The starting design is an antibody Fv, with a heavy chain (HC) and a light chain (LC), directed at a thioredoxin-like fold domain-containing protein from the Asgard group.

Target sequence: MSPGENTRTEKILYLVTQPGCVNCPAAKAVVEEAFEDTDIPVETINLQEMDDDLEFRLLEEQVFIASTPSIIVDNGGDLKLLYSGEVPTVDGIRRELGVA

Starting design: VH: QVQLVQSGAEVKKPGASVKVSCKASGYTSPADLAHWVRQAPGQGLEWMGYILIATGITKYHQNFKDRVTMTRDTSISTAYMELSRLRSDDTAVYYCARSKGKPSLPGILQYWGQGTTVTVSS VL: DIVMSQSPSSLSASVGDRVTITCKSSQSHREGSDFPLSLAWYQQKPGKSPKLLIYWISTRASGVPDRFSGSGSGTDFTLTISSLQPEDFATYYCQQDYPPITFGQGTKLEIK

Computed backbone of the complex, before any changes:
Amino acid sequence: MSPGENTRTEKILYLVTQPGCVNCPAAKAVVEEAFEDTDIPVETINLQEMDDDLEFRLLEEQVFIASTPSIIVDNGGDLKLLYSGEVPTVDGIRRELGVA
Amino acid sequence: QVQLVQSGAEVKKPGASVKVSCKASGYTSPADLAHWVRQAPGQGLEWMGYILIATGITKYHQNFKDRVTMTRDTSISTAYMELSRLRSDDTAVYYCARSKGKPSLPGILQYWGQGTTVTVSS
Amino acid sequence: DIVMSQSPSSLSASVGDRVTITCKSSQSHREGSDFPLSLAWYQQKPGKSPKLLIYWISTRASGVPDRFSGSGSGTDFTLTISSLQPEDFATYYCQQDYPPITFGQGTKLEIK
Repeated sequence: MSPGENTRTEKILYLVTQPGCVNCPAAKAVVEEAFEDTDIPVETINLQEMDDDLEFRLLEEQVFIASTPSIIVDNGGDLKLLYSGEVPTVDGIRRELGVA
Repeated sequence: QVQLVQSGAEVKKPGASVKVSCKASGYTSPADLAHWVRQAPGQGLEWMGYILIATGITKYHQNFKDRVTMTRDTSISTAYMELSRLRSDDTAVYYCARSKGKPSLPGILQYWGQGTTVTVSS
Repeated sequence: DIVMSQSPSSLSASVGDRVTITCKSSQSHREGSDFPLSLAWYQQKPGKSPKLLIYWISTRASGVPDRFSGSGSGTDFTLTISSLQPEDFATYYCQQDYPPITFGQGTKLEIK
């Protein structure tokens, strides 16, 4: 990143799911509602079919997934686990991502 | 499947160092984590740390971080653990183990080496 | 470190018995966060390396017989063997799987 680069959002939100995950449909609904009017991309990821590049980045940054749903923010290349095994509220996750 | 073959038994004096090797064969990935776990005689399992094979990034347990160095040589599919300033209570079987290269399984030790007995005595 | 305490430390049982081993963690969440723990179980026979049985609390590893099951949440976890077989006499370890990784002290299961 060079000095003077725009302050556009570089955030991507990953919702990690798996087959048979009881709380994953609810988590998906919350994330979709929370960010539908934002520039933040939301990607739903099947844990069993995760992209190799993302898996490697998570391992390098020591961001580990122990349950589903898991919600991860990619903020300009910095990965952070926000929620693990729980369904956030719309307001709660909007606050975590800095949207009003 | 993955097979892990470790170097042979070592007898060391207090103050010395030991370097244990762990050669992997079979279906491995550079995203795998190589862990080291030791077991003192008649005792349980003690995690020492891991190395991410592809990059060499390590995480050491606090009890060992001043004395342990974990490395790897990807050209020969081998991970190493070196423990320095040995003392008698370092006498143990030292295992290498691999977790699958998945962020969901970083501590899940699916594959184990046969163990390397290190005896520290004066 | 998160302390994992197993109970009992040892037990004697007969082939065909149902056995339950418990594991309690010193906290319900990973070190350094509020995220919940997850757990694995290992079997170790004398002179052998450990073998993974259960991960993510209740998922059996490949090739592990149906008689092994895991359960639990929070700080309380259980390994159950529904009908003991001769090859099941071993020492069992629980493990919280978030680095820094910690193991229980082990439960030795002996033939009566």

Numbering is sequential along each chain, and residues without an HC or LC label belong to the target. All structures and binding changes come from a computational model's assessment of each variant, not from measurement.

HC Leu52, HC Ala54 and HC Thr55 lie against a target helix at Phe56 and Glu60, and HC Tyr50 hydrogen-bonds to Gln62. CDR-H3 reaches Glu55, Leu47 and the loop carrying Phe64 and Ile65. CDR-L3 also meets Phe64, LC Trp56 rests on Leu47, Ala66 and Ser67, and LC Phe35 covers the strand from Leu81 to Ser84. This design is the first reference, and each trial mutates the best design so far.

## Trial 1: HC 102 and LC 35

HC Lys102→Ile with LC Phe35→Gln is predicted to weaken binding. The first mutation removes a salt bridge to Glu55, and the second replaces the aromatic ring on the Leu81–Ser84 strand with a polar amide. Either could be costly, but the variant cannot be placed reliably on the target.

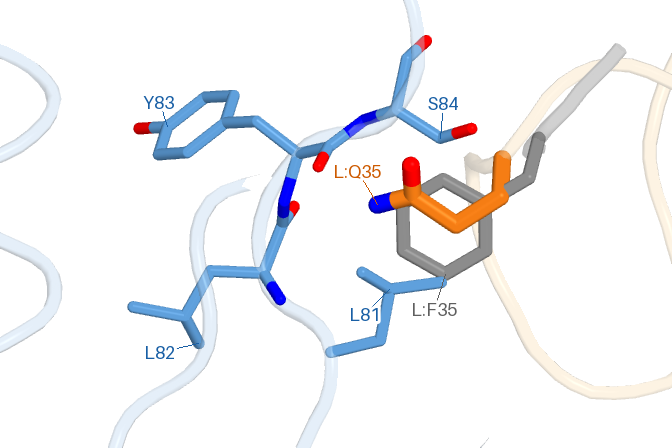
LC Phe35→Gln beside Leu81 to Ser84, with the old side chain gray, the new one orange and target residues blue. Here and below, any dashes link polar atoms that lie close in one sampled model; the text goes by what most predictions agree on, which may be fewer bonds.

## Trial 2: HC 58 and HC 103

With HC Thr58→Ser and HC Pro103→Arg, the modelled interaction gets weaker. The threonine only grazes Gln62, whereas the proline nestles against Glu55, Leu58 and Ile65 and shares a backbone hydrogen bond with Ile65. A long, charged arginine may fit this largely nonpolar site poorly, though its pose is uncertain.

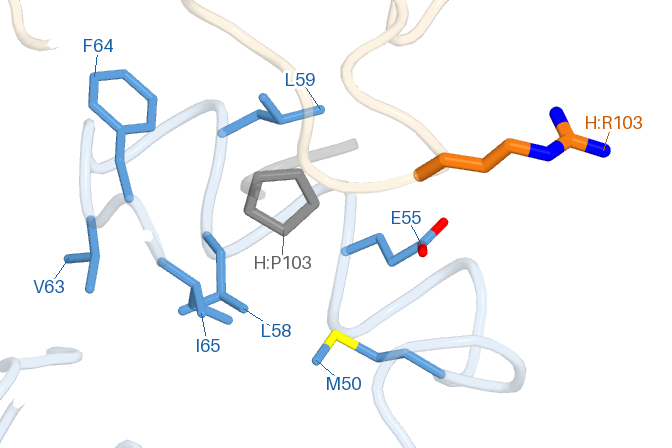
HC Pro103→Arg near Glu55, Leu58 and Ile65, with the variant laid onto the reference pose.

## Trial 3: HC 103 and LC 99

Pairing HC Pro103→Leu with LC Pro99→Val is predicted to be deleterious. The HC proline contacts the helix and Ile65, and the LC proline contacts Phe64. Both replacements are nonpolar, which points to shape or lost loop rigidity, but there is no dependable pose to check.

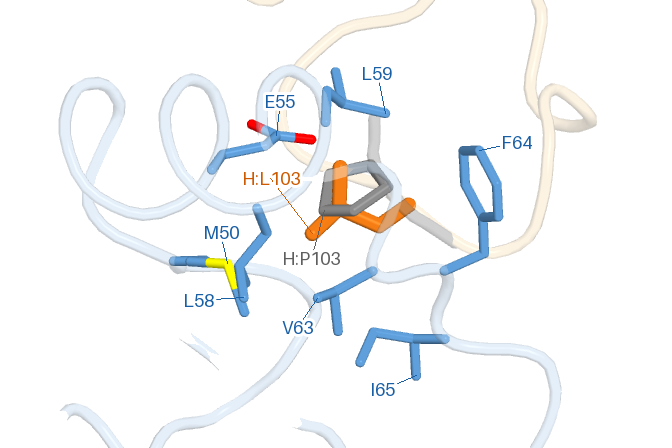
HC Pro103→Leu among Met50, Leu58, Leu59 and Ile65.

## Trial 4: HC 57 and HC 106

HC Ile57→Gln plus HC Pro106→Trp is predicted to diminish binding. The isoleucine merely brushes Glu60 and Gln62, while the proline sits against Phe64. Bulky tryptophan might crowd that ring, although the variant's placement is unresolved.

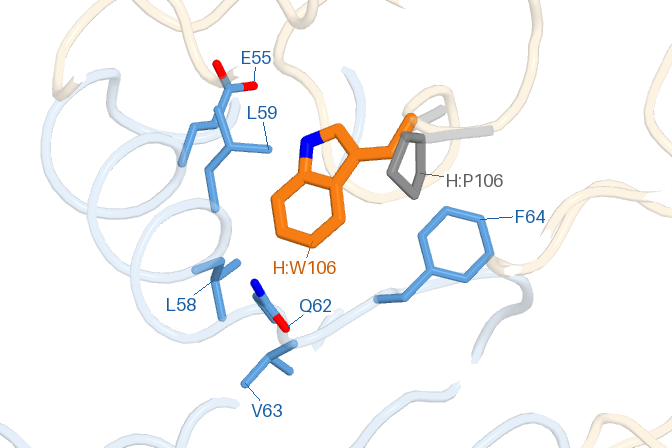
HC Pro106→Trp near Leu59, Gln62 and Phe64.

## Trial 5: HC 104

On its own, HC Ser104→Asp is predicted to weaken binding. The serine lies against Leu47 and Ile65. No trustworthy pose emerges, but a carboxylate between these hydrophobic side chains would probably shed water without finding a charged partner.

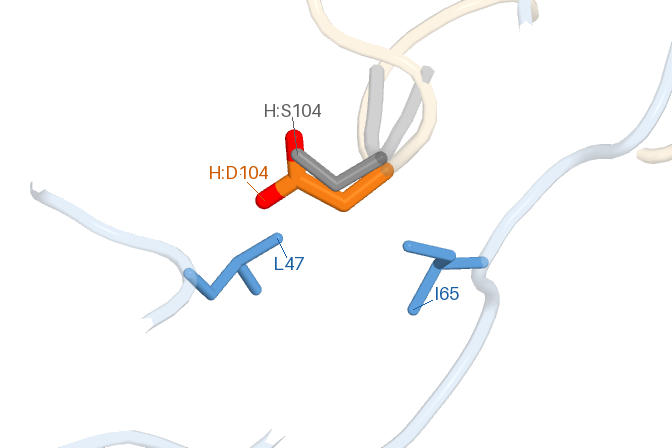
HC Ser104→Asp beside Leu47 and Ile65.

## Trial 6: LC 36

LC Pro36→Ile is predicted to boost binding greatly. The proline hardly reaches Ser84, whereas the isoleucine settles against Ser67 in a shifted pose. HC Ala31 now meets Phe56, and HC Thr58 gains a backbone hydrogen bond to Gln62. In exchange, LC Arg30 loses its hydrogen bond to the Phe64 backbone, and LC Phe35 leaves Leu81 and Leu82.

Replacing the constrained ring with a branched side chain may let the whole Fv seat better. This variant becomes the reference.

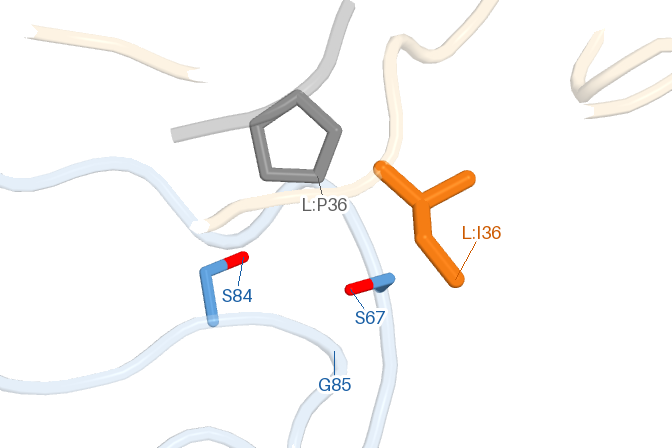
LC Pro36→Ile with Ser67, Ser84 and Gly85.

## Trial 7: HC 104 and LC 98

The modelled interaction for HC Ser104→Gly with LC Tyr98→Asp is much weaker. Glycine removes the side chain beside Leu47, and aspartate puts a charge where a ring lay against Phe64 and Ala66. Lost packing is a plausible cause, though the new contacts cannot be assigned with confidence.

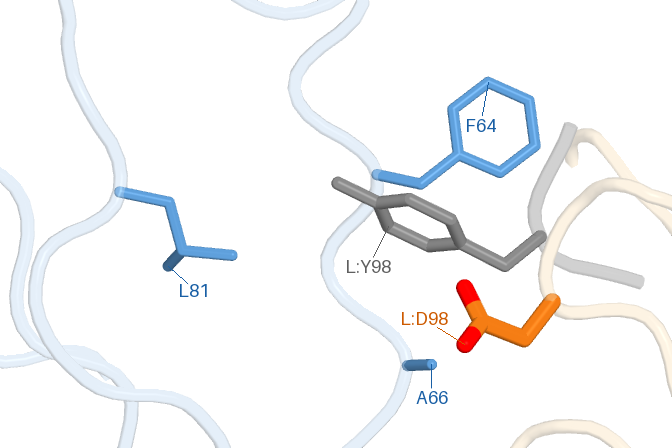
LC Tyr98→Asp near Phe64, Ala66 and Leu81.

## Trial 8: HC 104 and LC 38

Together, HC Ser104→Arg and LC Ser38→Lys are predicted to be strongly deleterious. The arginine keeps the Leu47 contact and adds a hydrogen bond to its backbone, while neither residue at LC 38 engages the target steadily. HC Pro103 loses Leu59. These modest changes hardly explain so large a drop, but two long cations may be difficult to accommodate.

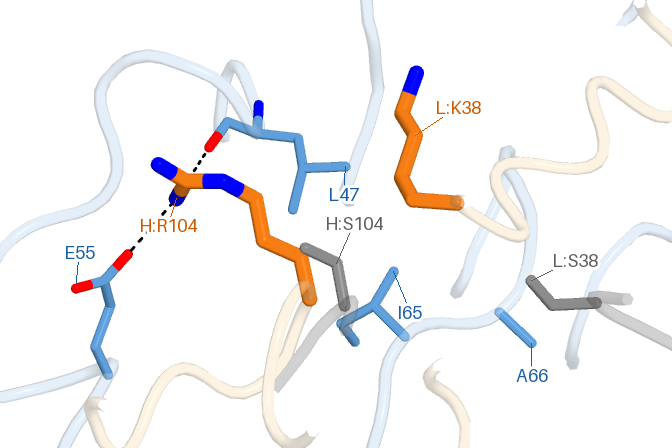
HC Ser104→Arg and LC Ser38→Lys with Leu47, Glu55, Ile65 and Ala66.

## Trial 9: LC 36 and LC 99

LC Ile36→Phe with LC Pro99→Ala is predicted to weaken binding sharply. Phenylalanine only skims Ala66 and Ser67, where isoleucine rested on Ser67, and alanine gives up the proline's contact with Phe64. LC Tyr98 also leaves Phe64, HC Leu52 leaves Leu59, and the HC Thr58 bond to Gln62 disappears. The pair seems to loosen the fit of both chains.

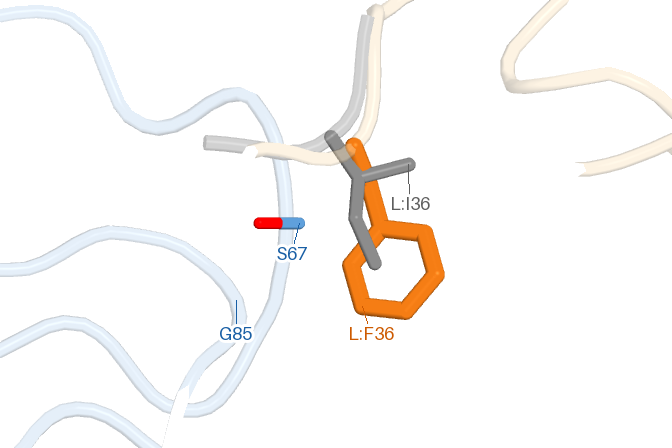
LC Ile36→Phe beside Ser67 and Gly85.

## Trial 10: HC 52 and LC 35

After HC Leu52→Tyr and LC Phe35→Ser, the modelled interaction gets far weaker. Tyrosine retains the leucine's contacts with Phe56, Leu59 and Glu60, and serine loses only a glancing contact with Ala66. HC Thr58 no longer bonds to Gln62, so the larger ring may disturb CDR-H2, but the contacts explain little of the drop.

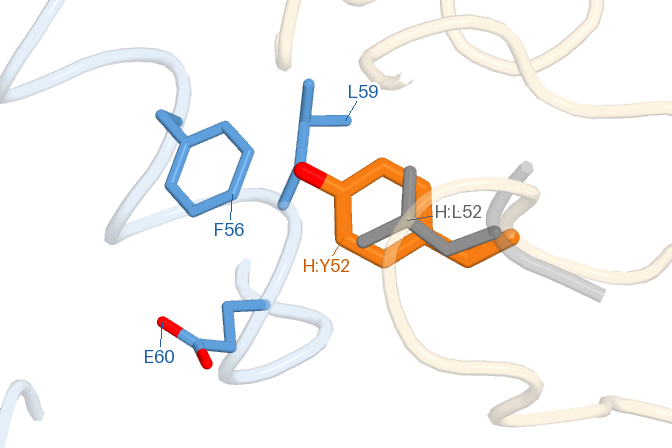
HC Leu52→Tyr against Phe56, Leu59 and Glu60.

## Trial 11: HC 103 and LC 32

Combining HC Pro103→Asn and LC Gly32→Ile is predicted to diminish binding greatly. The pose shifts, and asparagine lies against Leu47 and Gln48 with a backbone hydrogen bond to Glu55. The proline's contacts with Leu58 and Leu59 and its bond to Ile65 are gone, and HC Ser104 leaves Leu47. New links from HC Lys59 to Gln62 and HC Ser104 to Glu55 apparently cannot compensate. LC 32 has no steady contact in either design.

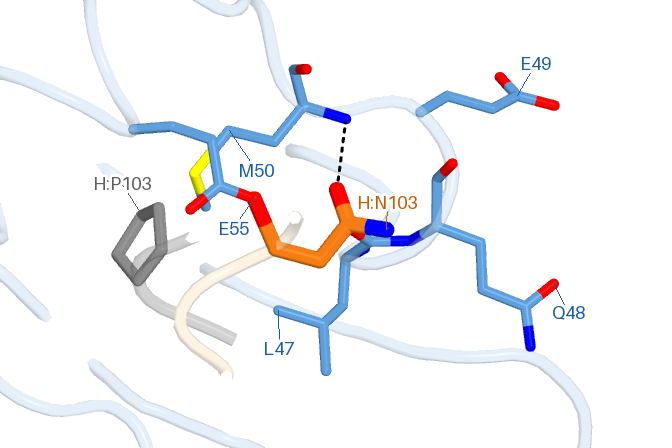
HC Pro103→Asn near Leu47, Gln48 and Glu55, with the reference binder laid onto the new pose.

## Trial 12: LC 34

LC Asp34→Asn is predicted to be neutral. The aspartate has no lasting contact, whereas asparagine touches Tyr83 and hydrogen-bonds to the backbones of Leu82 and Ser84. Meanwhile, HC Leu52 loses Phe56. That loss may offset the gains, or the new bonds may simply replace bonds to water. The reference keeps aspartate.

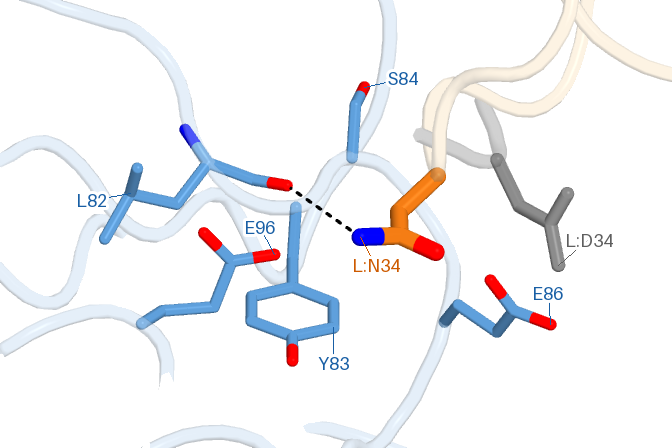
LC Asp34→Asn with Leu82, Tyr83, Ser84 and Glu96.

## Trial 13: HC 103 and LC 36

HC Pro103→Ala alongside LC Ile36→Glu makes the modelled interaction weaker. Alanine keeps Leu58 and the Ile65 bond and adds a backbone bond to Glu55, but misses Leu59. Glutamate loses Ser67 and only brushes Ala66. As the pose shifts, CDR-L1 regains Phe64, Leu81 and Leu82, while HC contacts with Phe56, Leu59 and Glu60 are lost. Reduced coverage of the helix may outweigh the recovery.

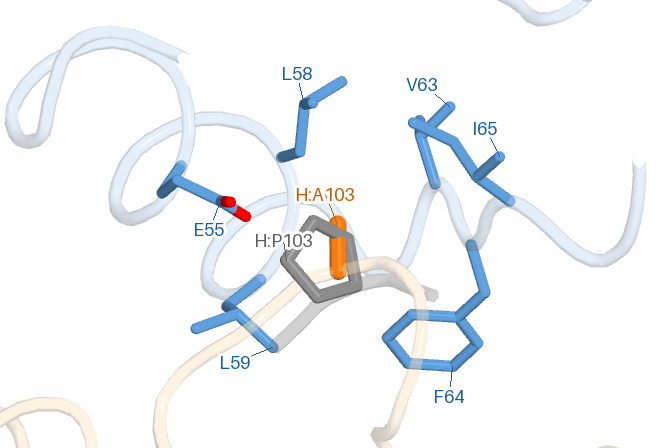
HC Pro103→Ala among Glu55, Leu58, Leu59 and Ile65.

## Trial 14: HC 106 and LC 97

With HC Pro106→Ala and LC Asp97→Met, the modelled interaction gets much stronger. Alanine preserves the Phe64 contact, and methionine reaches Ala66, where aspartate had no steady partner. In the shifted pose, HC Leu33 meets Phe64, LC Phe35 meets Leu81 and LC Trp56 meets Ala66, although HC Thr55 leaves Glu60.

Exchanging a charge for a flexible nonpolar side chain probably suits this hydrophobic loop, but removing the proline could also contribute. Both mutations enter the reference.

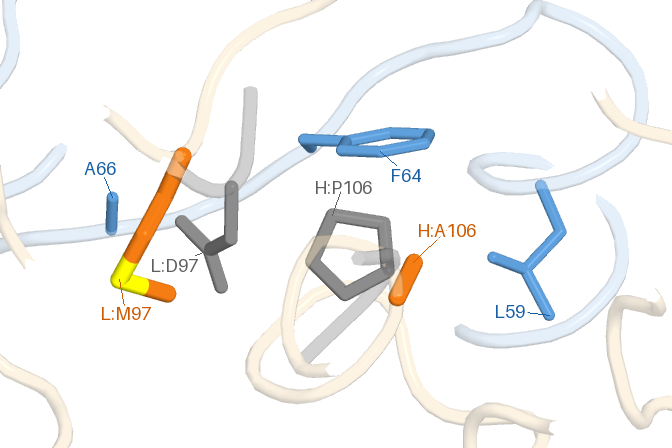
HC Pro106→Ala and LC Asp97→Met with Leu59, Phe64 and Ala66.

## Trial 15: HC 103 and LC 35

HC Pro103→Val with LC Phe35→Ile is predicted to strengthen binding. Valine keeps all the proline's contacts and adds Met50 and a backbone hydrogen bond to Glu55. Isoleucine holds Leu81, Tyr83 and Ser84 but not Leu82. HC Thr55 regains Glu60, and HC Leu52 loses Leu59.

Valine may combine suitably compact nonpolar bulk with the backbone NH that proline lacks, though its effect is not isolated. Both mutations are carried forward.

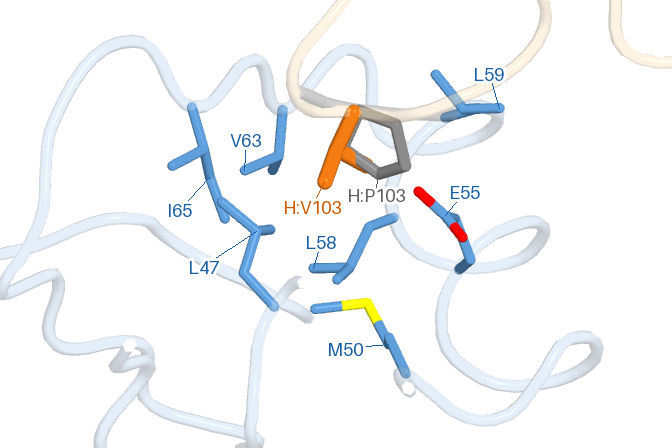
HC Pro103→Val among Met50, Glu55, Leu58, Leu59 and Ile65.

## Trial 16: HC 50 and LC 35

HC Tyr50→Phe plus LC Ile35→Val is predicted to be deleterious. Phenylalanine still lies against Gln62 and Phe64 but lacks the hydroxyl that bonds to Gln62. The shorter valine keeps Leu81 and Ser84 but loses Tyr83. Either loss could account for the result, and the reference stands.

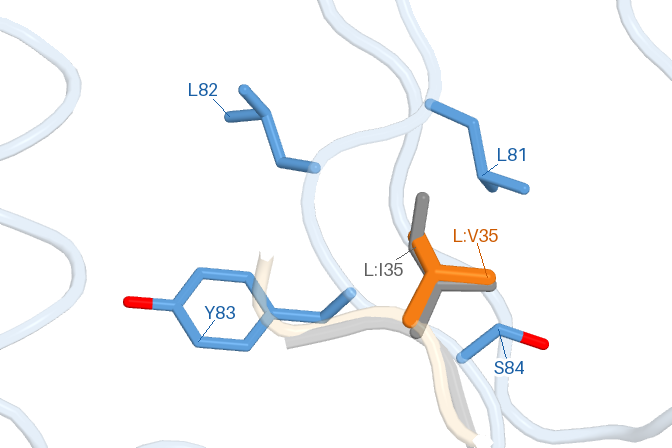
LC Ile35→Val beside Leu81 to Ser84.

## The resulting design

The best variant in the series is that of trial 15, carrying HC Pro103→Val, HC Pro106→Ala, LC Phe35→Ile, LC Pro36→Ile and LC Asp97→Met. Its interface is modelled confidently, and it is predicted to bind far more strongly than the start.

Final design: VH: QVQLVQSGAEVKKPGASVKVSCKASGYTSPADLAHWVRQAPGQGLEWMGYILIATGITKYHQNFKDRVTMTRDTSISTAYMELSRLRSDDTAVYYCARSKGKVSLAGILQYWGQGTTVTVSS VL: DIVMSQSPSSLSASVGDRVTITCKSSQSHREGSDIILSLAWYQQKPGKSPKLLIYWISTRASGVPDRFSGSGSGTDFTLTISSLQPEDFATYYCQQMYPPITFGQGTKLEIK

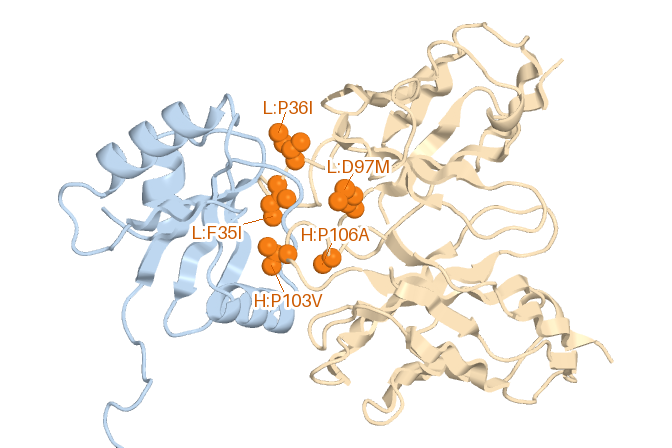
The whole final complex, with the target pale blue, the binder pale orange and side chains that differ from the start as orange spheres.

The predictions favor a largely nonpolar cradle around the target's Phe64–Ala66 loop, built from HC Leu33, HC Ala106, LC Trp56, LC Met97, LC Tyr98 and LC Pro99. At HC 103, they favor a compact hydrophobic residue such as valine that fits between the helix and Ile65 while making backbone hydrogen bonds. HC Leu52 and its neighbors cover Phe56 and Glu60. Branched hydrophobic residues suit LC 35 and LC 36, which finally lie along the stretch from Leu81 to Glu86. Only the isoleucine at LC 36 shows its predicted benefit in isolation.

The polar links to preserve appear to be HC Tyr50 with Gln62 and HC Lys102 with Glu55. The predictions disfavor aspartate at HC 104. More tentatively, since the mutations come in pairs, they also disfavor long, polar or very small residues at HC 103, large aromatics at HC 52, HC 106 and LC 36, and new charges beside the target's hydrophobic loop.